# Side-chain changes in a minibinder against dTDP-4-dehydrorhamnose 3,5-epimerase

The starting design was a 66-residue minibinder that laid two helices against a bacterial dTDP-4-dehydrorhamnose 3,5-epimerase. All structures and binding effects here were computed, not measured, and may be mistaken.

Target sequence: MHITETGLPGLRLLTPQAHRDERGFFLETYRESFFDTLTHGQRFVQDNHARSEDAGVLRGLHFQLPPMTQAKLVWAVQGSIYDVAVDLREGSPTFGRWFGCTLTAASFQRIYVPRGFAHGYMTLEPGTEVMYKVDAYYAPALEQGLPWNDPDIGITWPDMTPILSAKDQRHGTFRDFRTPFSFTPDTEHA

Starting binder: SYDSPPEKGESPAARRARLIEEKRDKVRVLTAALAMARREGELQRVVEILATLLVEAQEELAELTQ

Predicted complex (target, then binder):
């Protein structure tokens, strides 16, 4: 598993080693002993699978409030997404900054999103399927969001007309947002 | 606020009943989360955010049940 830094502390791209031949490929998608070094013993507890029939489906930006704050490990198993994370940790050197990357099934690349980030993605192909692990259970009553197109965050999405849920079209703005998250310059979590 | 969309074949009365149950569940979860945040000594802004969301959920539930 190769780690690439993103410039946002703790947000990391991960590339597993794939073994390929004419029949296909084999790779490890998850190994607990490796991820323990990134999560400092926090365990993933739930795996999720989403399929989007159209390109341009945009899900986000989402986070869960304490006590159900989530870290995520996200990858595409079919098709491709533009994946975005926004640093919401008060006191972070990159508070309010965003990072985006293309994740494809063919690249095997995945993103580790620490607790204290908002997360979302836009599908780039029809029939795109995304899998992700979370370290706290899905709690819809504690789910909050920020606008995908918030002018103060300033995300540059692929030039496509997005398809969003009604919920994702009505989030409160970043300007009015009071973050529940704090940045810990912690050697244990760095 | 958001209401979940109608389900296939769902009557207006069935939809209203489902939304009421969703709001009751939201109130219950937020009540428990707020109590936990106070007990565990969470940051005041976390307590304030949860309290605001709870009031909003209670108001939405009251509107649905009137």
């Amino acid at each position: 598993m190769h780690i690439t830094e993103t410039g946002l502390p703790g947000l990391r791209l991960l590339t597993p080693q794939a073994h390929r031949d004419e029949r296909g490929f084999f790779l490890e998608t998850y190994r607990e002993s490796f991820f323990d070094t990134l999560t400092h013993g926090q365990r993933f507890v739930q795996d999720n699978h989403a399929r989007s029939e159209d390109a341009g489906v945009l899900r986000g930006l989402h986070f869960q409030l304490p006590p159900m704050t989530q870290a995520k490990l996200v990858w595409a198993v079919q098709g491709s997404i533009y994946d975005v994370a926004v640093d919401l940790r008060e006191g972070s050197p990159t508070f309010g900054r965003w990072f985006g990357c293309t994740l494809t099934a063919a690249s095997f690349q995945r993103i580790y999103v620490p607790r204290g980030f908002a997360h979302g993605y836009m599908t780039l192909e029809p029939g795109t399927e995304v899998m992700y692990k979370v370290d706290a259970y899905y709690a819809p009553a504690l789910e909050q969001g920020l606008p995908w197109n918030d002018p103060d965050i300033g995300i540059t999405w692929p030039d496509m007309t997005p398809i969003l849920s009604a919920k994702d079209q009505r989030h409160g703005t970043f300007r009015d947002f009071r973050t529940p998250f704090s940045f810990t310059p912690d050697t244990e979590h760095a | 606020s958001y209401d979940s969309p109608p389900e296939k074949g769902e009557s207006p009365a069935a939809r209203r009943a489902r939304l009421i149950e969703e709001k009751r569940d939201k109130v219950r979860v937020l009540t428990a989360a707020l109590a936990m945040a106070r007990r565990e000594g969470e940051l005041q802004r976390v307590v304030e955010i949860l309290a605001t969301l709870l009031v909003e959920a209670q108001e939405e539930l009251a509107e649905l049940t009137q």

On binder helix 1, Lys26, Val29, Ala33 and Met36 covered a nonpolar patch formed by target Ala141, Leu142 and Pro67. On helix 2, Val46, Ile49 and Leu50 met the target loop residues Leu65, Pro66 and Pro180. Binder Arg45 and Glu48 formed salt bridges with target Glu90 and Arg178, respectively, and binder Tyr2 lay against target Ala166, Lys167 and Arg170.

Each variant was made from, and compared with, the best design so far, called the reference.

## R45E

The R45E variant was predicted to lose affinity for the target. On helix 2, Arg45 had paired with target Glu90 and hydrogen-bonded to target Ser182 and the backbone of Thr179 and Phe181. Glutamate exchanged these interactions for a salt bridge with target Arg178. Placing a negative charge near target Glu90 may have outweighed that new pairing.

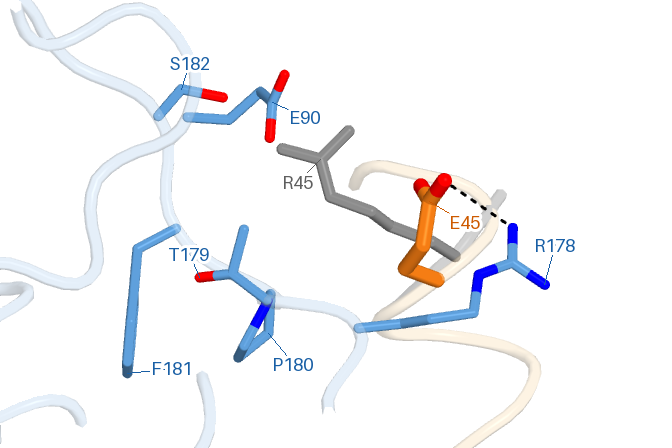
R45E, with the old side chain in gray, the new one in orange, and target residues including Glu90, Arg178 and Ser182 in blue. In every panel, a dashed line is a polar contact in that particular model; the description keeps to bonds found in a majority of the models.

## K26A

Predicted affinity after K26A stood above that of the reference. Lys26, on helix 1, had rested on target Ala141. Alanine hardly reached that residue, but binder Leu30 now settled against it. Removing the long, charged side chain probably allowed a better nonpolar fit one helical turn away. This variant became the reference.

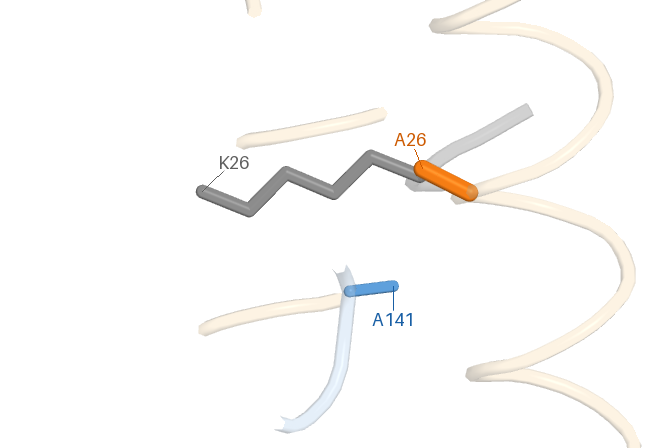
K26A beside target Ala141.

## L53W

The L53W variant was modelled as binding the target far worse. Leu53, on helix 2, had only grazed target Leu65, Ala141 and Gln144, whereas tryptophan pressed against Leu65, Leu142 and Gln144. Binder Ile49 gained contacts too, but Leu30 left target Ala141, and Arg45 lost target Glu90 and Arg178. The bulky ring may have shifted the helices out of their favored position.

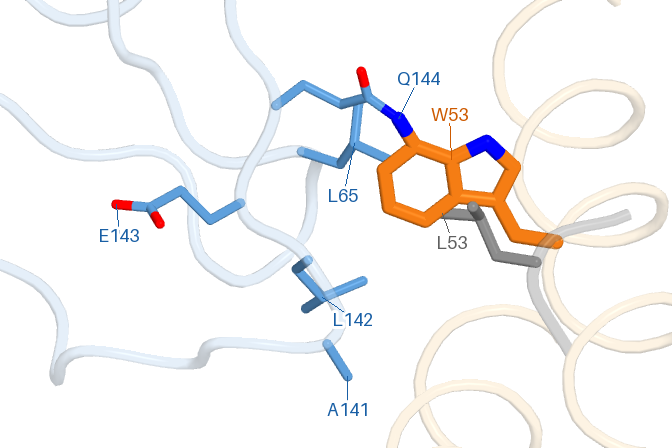
L53W with target Leu65, Ala141, Leu142 and Gln144.

## I49Y

Applied to this binder, I49Y was predicted to be detrimental to binding. Ile49, on helix 2, had touched target Leu65, and tyrosine kept that contact while adding target Gln144. These contacts do not explain the loss, although a partly buried hydroxyl can be costly if it finds no hydrogen-bond partner.

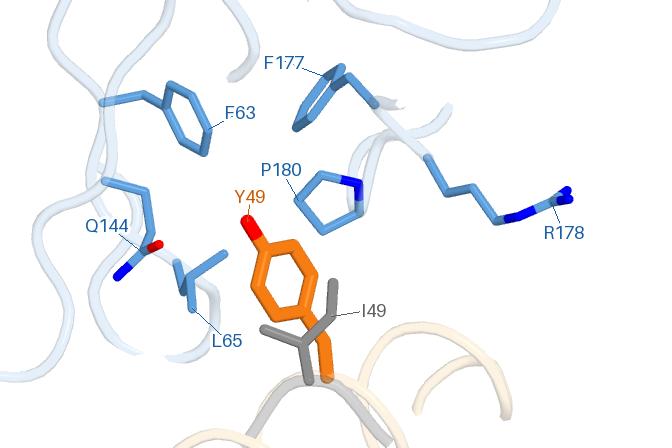
I49Y with target Phe63, Leu65, Gln144, Phe177 and Pro180.

## V46R

In the V46R variant, computed recognition of the target was much poorer. Val46, on helix 2, had nestled against target Pro66 and Pro180. Arginine reached both and added a hydrogen bond to the Pro180 backbone, but binder Ala33 and Leu50 lost their nonpolar contacts. The proline rings seemed to suit a compact hydrophobic partner better than a long, charged one.

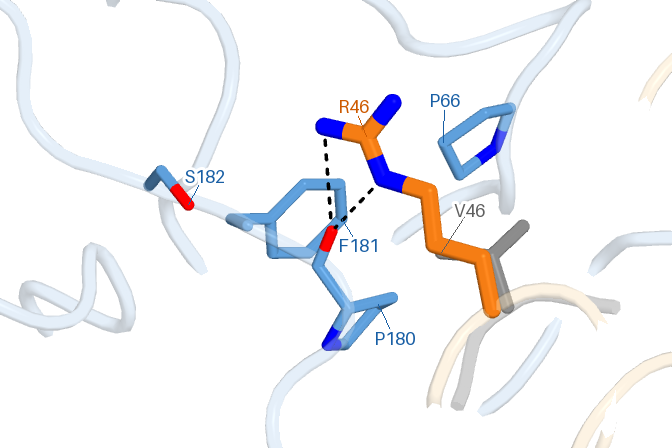
V46R with target Pro66, Pro180, Phe181 and Ser182.

## A26V

The A26V variant was expected to lose affinity. Valine restored the contact between this helix 1 position and target Ala141, which alanine had scarcely made, while binder Leu30 lost its own. Gains at binder Tyr2 and Ile49 apparently did not compensate. As with lysine, a larger residue here seemed to keep Leu30 off the target.

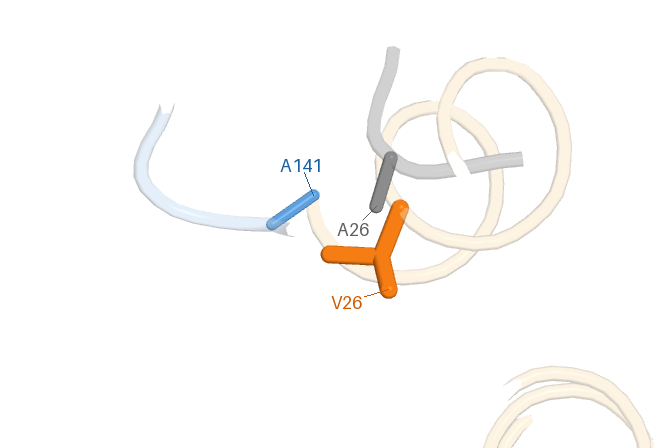
A26V beside target Ala141.

## E7R

Computed affinity after E7R stood about level with that of the reference. Position 7 lay in the binder's N-terminal loop, where neither glutamate nor arginine held a lasting target contact. That probably explains why reversing the charge mattered little. The mutation was not kept.

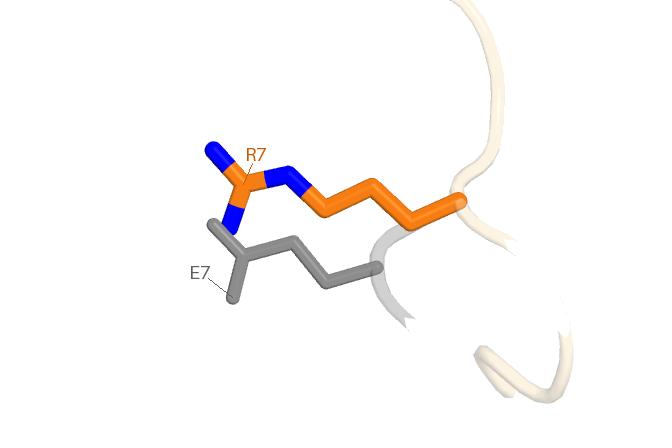
E7R, with no target residue near enough to be drawn.

## A26Q

The A26Q variant was predicted to bind the target far worse. Unlike alanine, glutamine leaned on target Ala141, and again binder Leu30 lost that contact and Arg45 came away from target Arg178. Crowding on helix 1 was a likely cause, perhaps aggravated by a polar amide facing a nonpolar surface.

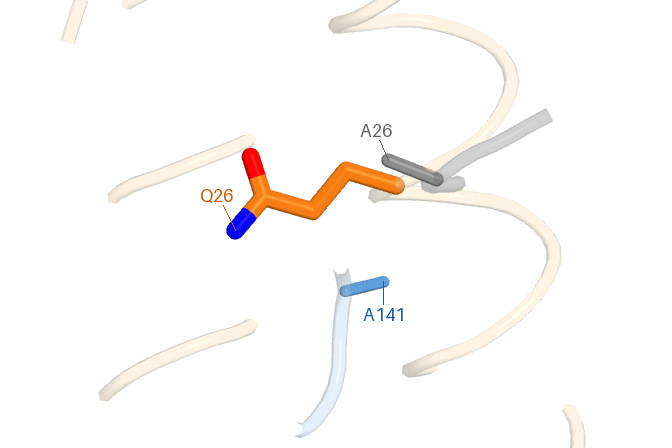
A26Q beside target Ala141.

## R45N

On helix 2, R45N was predicted to be roughly neutral for binding. Asparagine gave up the salt bridge with target Glu90, but stayed against target Arg178 and hydrogen-bonded to the backbone of Arg178 and Thr179. The salt bridge therefore appeared replaceable, which supported the idea that glutamate had been penalized for its charge. The reference retained Arg45.

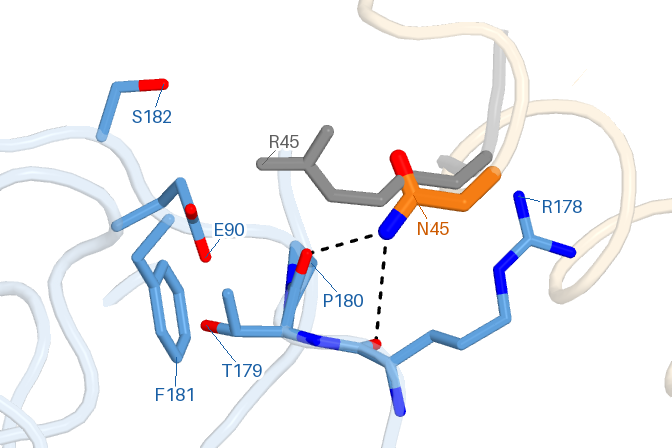
R45N with target Glu90, Arg178 and Thr179.

## K8P

In the K8P variant, predicted recognition of the target was essentially intact. Neither residue at this loop position engaged the target steadily. Elsewhere, binder Tyr2 gained target Lys167 and Arg170, while binder Leu50 lost target Leu65. The loop seemed to tolerate proline's restricted backbone without benefiting, and the reference was unchanged.

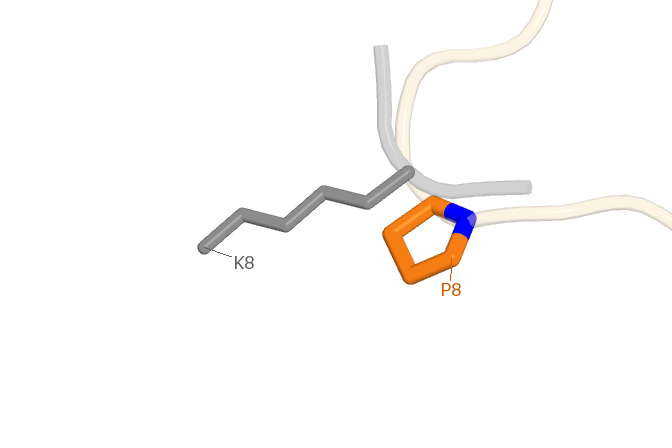
K8P, with no target residue close enough to show.

## E42Y

The E42Y variant was predicted to gain affinity for the target. Glu42, in the loop between the binder's helices, had only brushed target Pro66. Tyrosine lay against both Pro66 and Pro67, a plausible source of the gain because aromatic faces stack well on proline rings. Binder Arg45 also recovered hydrogen bonds to target Phe181 and Ser182, although Leu50 loosened from target Leu65. K26A/E42Y became the reference.

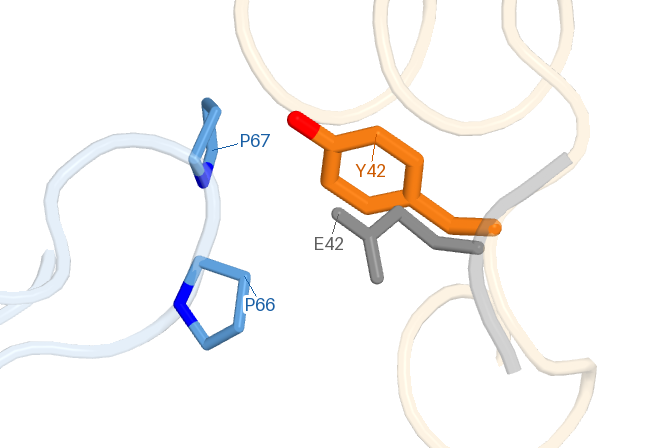
E42Y with target Pro66 and Pro67.

## L30F

Modelled affinity after L30F fell below that of the reference. Leu30, on helix 1, had covered target Ala141, and phenylalanine extended to target Leu142 as well. No lost contact accounted for the result. The rigid ring may simply have fitted this helical patch less comfortably than leucine.

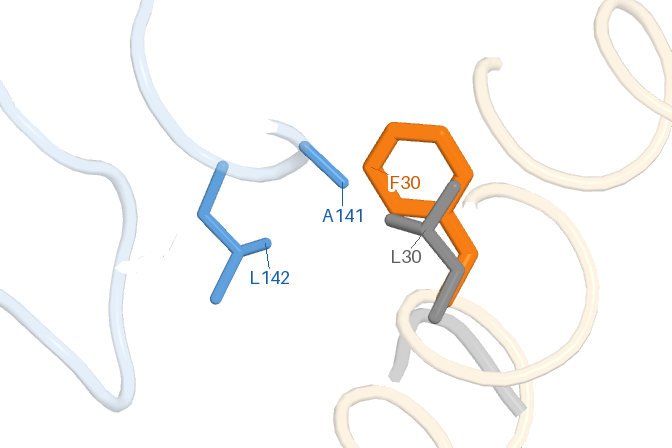
L30F with target Ala141 and Leu142.

## R28A

The R28A variant was expected to bind the target about as well as the reference. Although position 28 belonged to helix 1, neither arginine nor alanine made a persistent target contact there. Binder Arg45 lost its hydrogen bonds to target Phe181 and Ser182, suggesting that these contributed little. The mutation was not carried forward.

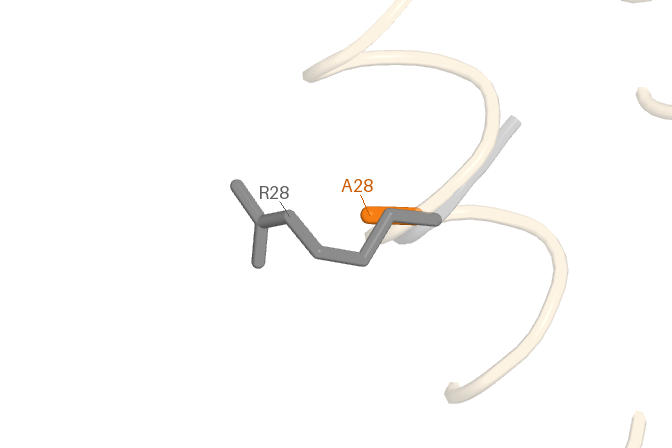
R28A, with no target residue within drawing distance.

## L50M

L50M was predicted to be strongly detrimental to binding. Leu50, on helix 2, had lightly touched target Leu65, Pro66 and Leu142. Methionine only skimmed target Pro66 and Pro67, and binder Ala33 lost its contact with Pro67. Such modest changes hardly explain so large a penalty, though branched leucine may have supported the surrounding interface better than flexible methionine.

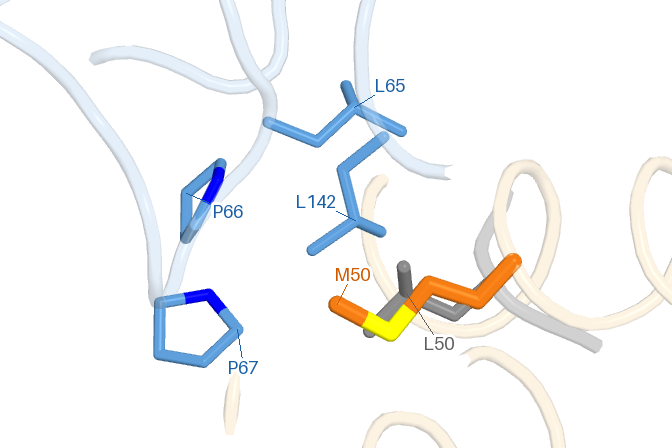
L50M with target Leu65, Pro66, Pro67 and Leu142.

## Y2L

In the Y2L variant, modelled recognition of the target was about the same. In the reference, Tyr2 of the N-terminal loop had rested on target Tyr138 and made a backbone hydrogen bond to it. Leucine found no stable partner, but binder Asp3 formed a salt bridge with target Arg170. The loop's contacts seemed interchangeable, and Tyr2 stayed.

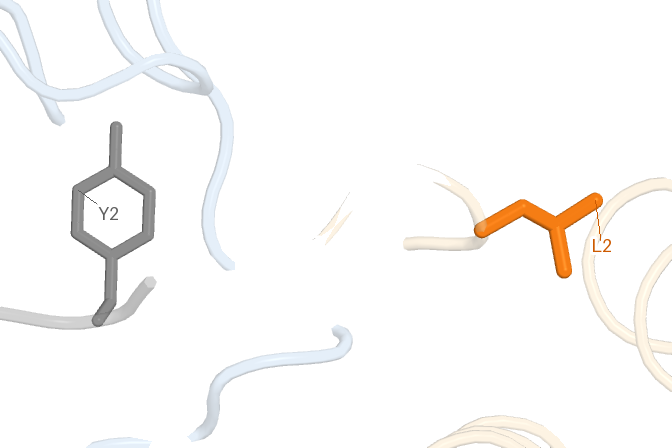
Y2L, with the old binder laid onto the new pose and no target residue near enough to be drawn.

## I49W

The I49W variant was predicted to gain affinity. Where isoleucine on helix 2 had met only target Leu65, tryptophan spanned target Phe63, Leu65, Gln144, Phe177 and Pro180. Binder Leu50 regained target Leu65, and binder Asp3 hydrogen-bonded to the backbone of target Lys167. The broad indole probably filled this largely hydrophobic site as tyrosine could not. The gain came despite binder Glu48 losing its salt bridge with target Arg178, and Arg45 its bonds to target Phe181 and Ser182. The mutation was kept.

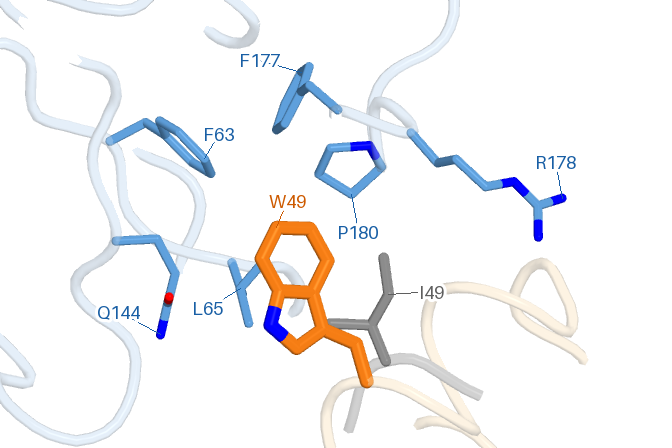
I49W with target Phe63, Leu65, Gln144, Phe177 and Pro180.

## K26A/E42Y/I49W

The best design overall was K26A/E42Y/I49W. It was predicted to bind far better than the start, and its interface was modelled with confidence.

Final binder: SYDSPPEKGESPAARRARLIEEKRDAVRVLTAALAMARREGYLQRVVEWLATLLVEAQEELAELTQ

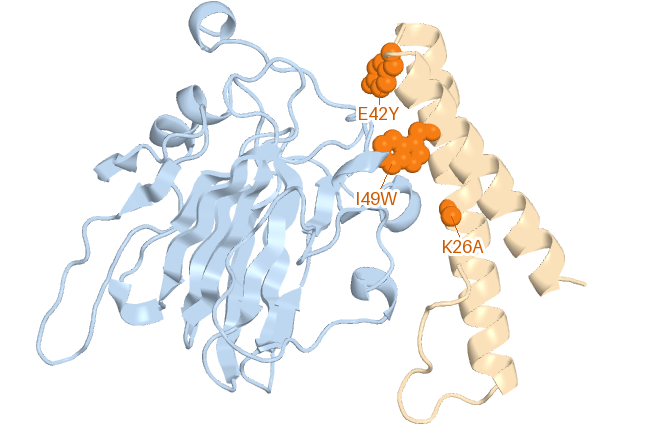
The whole final complex, with the target in pale blue, the binder in pale orange, and side chains that differ from the start as orange spheres.

## What this target wants from a binder

The predictions favored a closely fitted nonpolar interface. On binder helix 1, this meant a small alanine at position 26, with Val29, Leu30, Ala33 and Met36 covering target Ala141, Leu142 and Pro67. On helix 2, it meant compact Val46 against target Pro66 and Pro180, and leucines at 50 and 53. Aromatic rings helped at binder position 42, where tyrosine met target Pro66 and Pro67, and at 49, where tryptophan reached target Phe63 and Phe177. Binder position 45 accepted arginine or asparagine, both able to hydrogen-bond to the target backbone, while the mutations at 2, 7, 8 and 28 made little difference.

The predictions disfavored larger residues at binder position 26, phenylalanine at 30, glutamate at 45, arginine at 46, tyrosine at 49, methionine at 50 and tryptophan at 53. Several of these added local contacts while others were lost elsewhere, so a side chain is best judged by how the whole interface sits around it.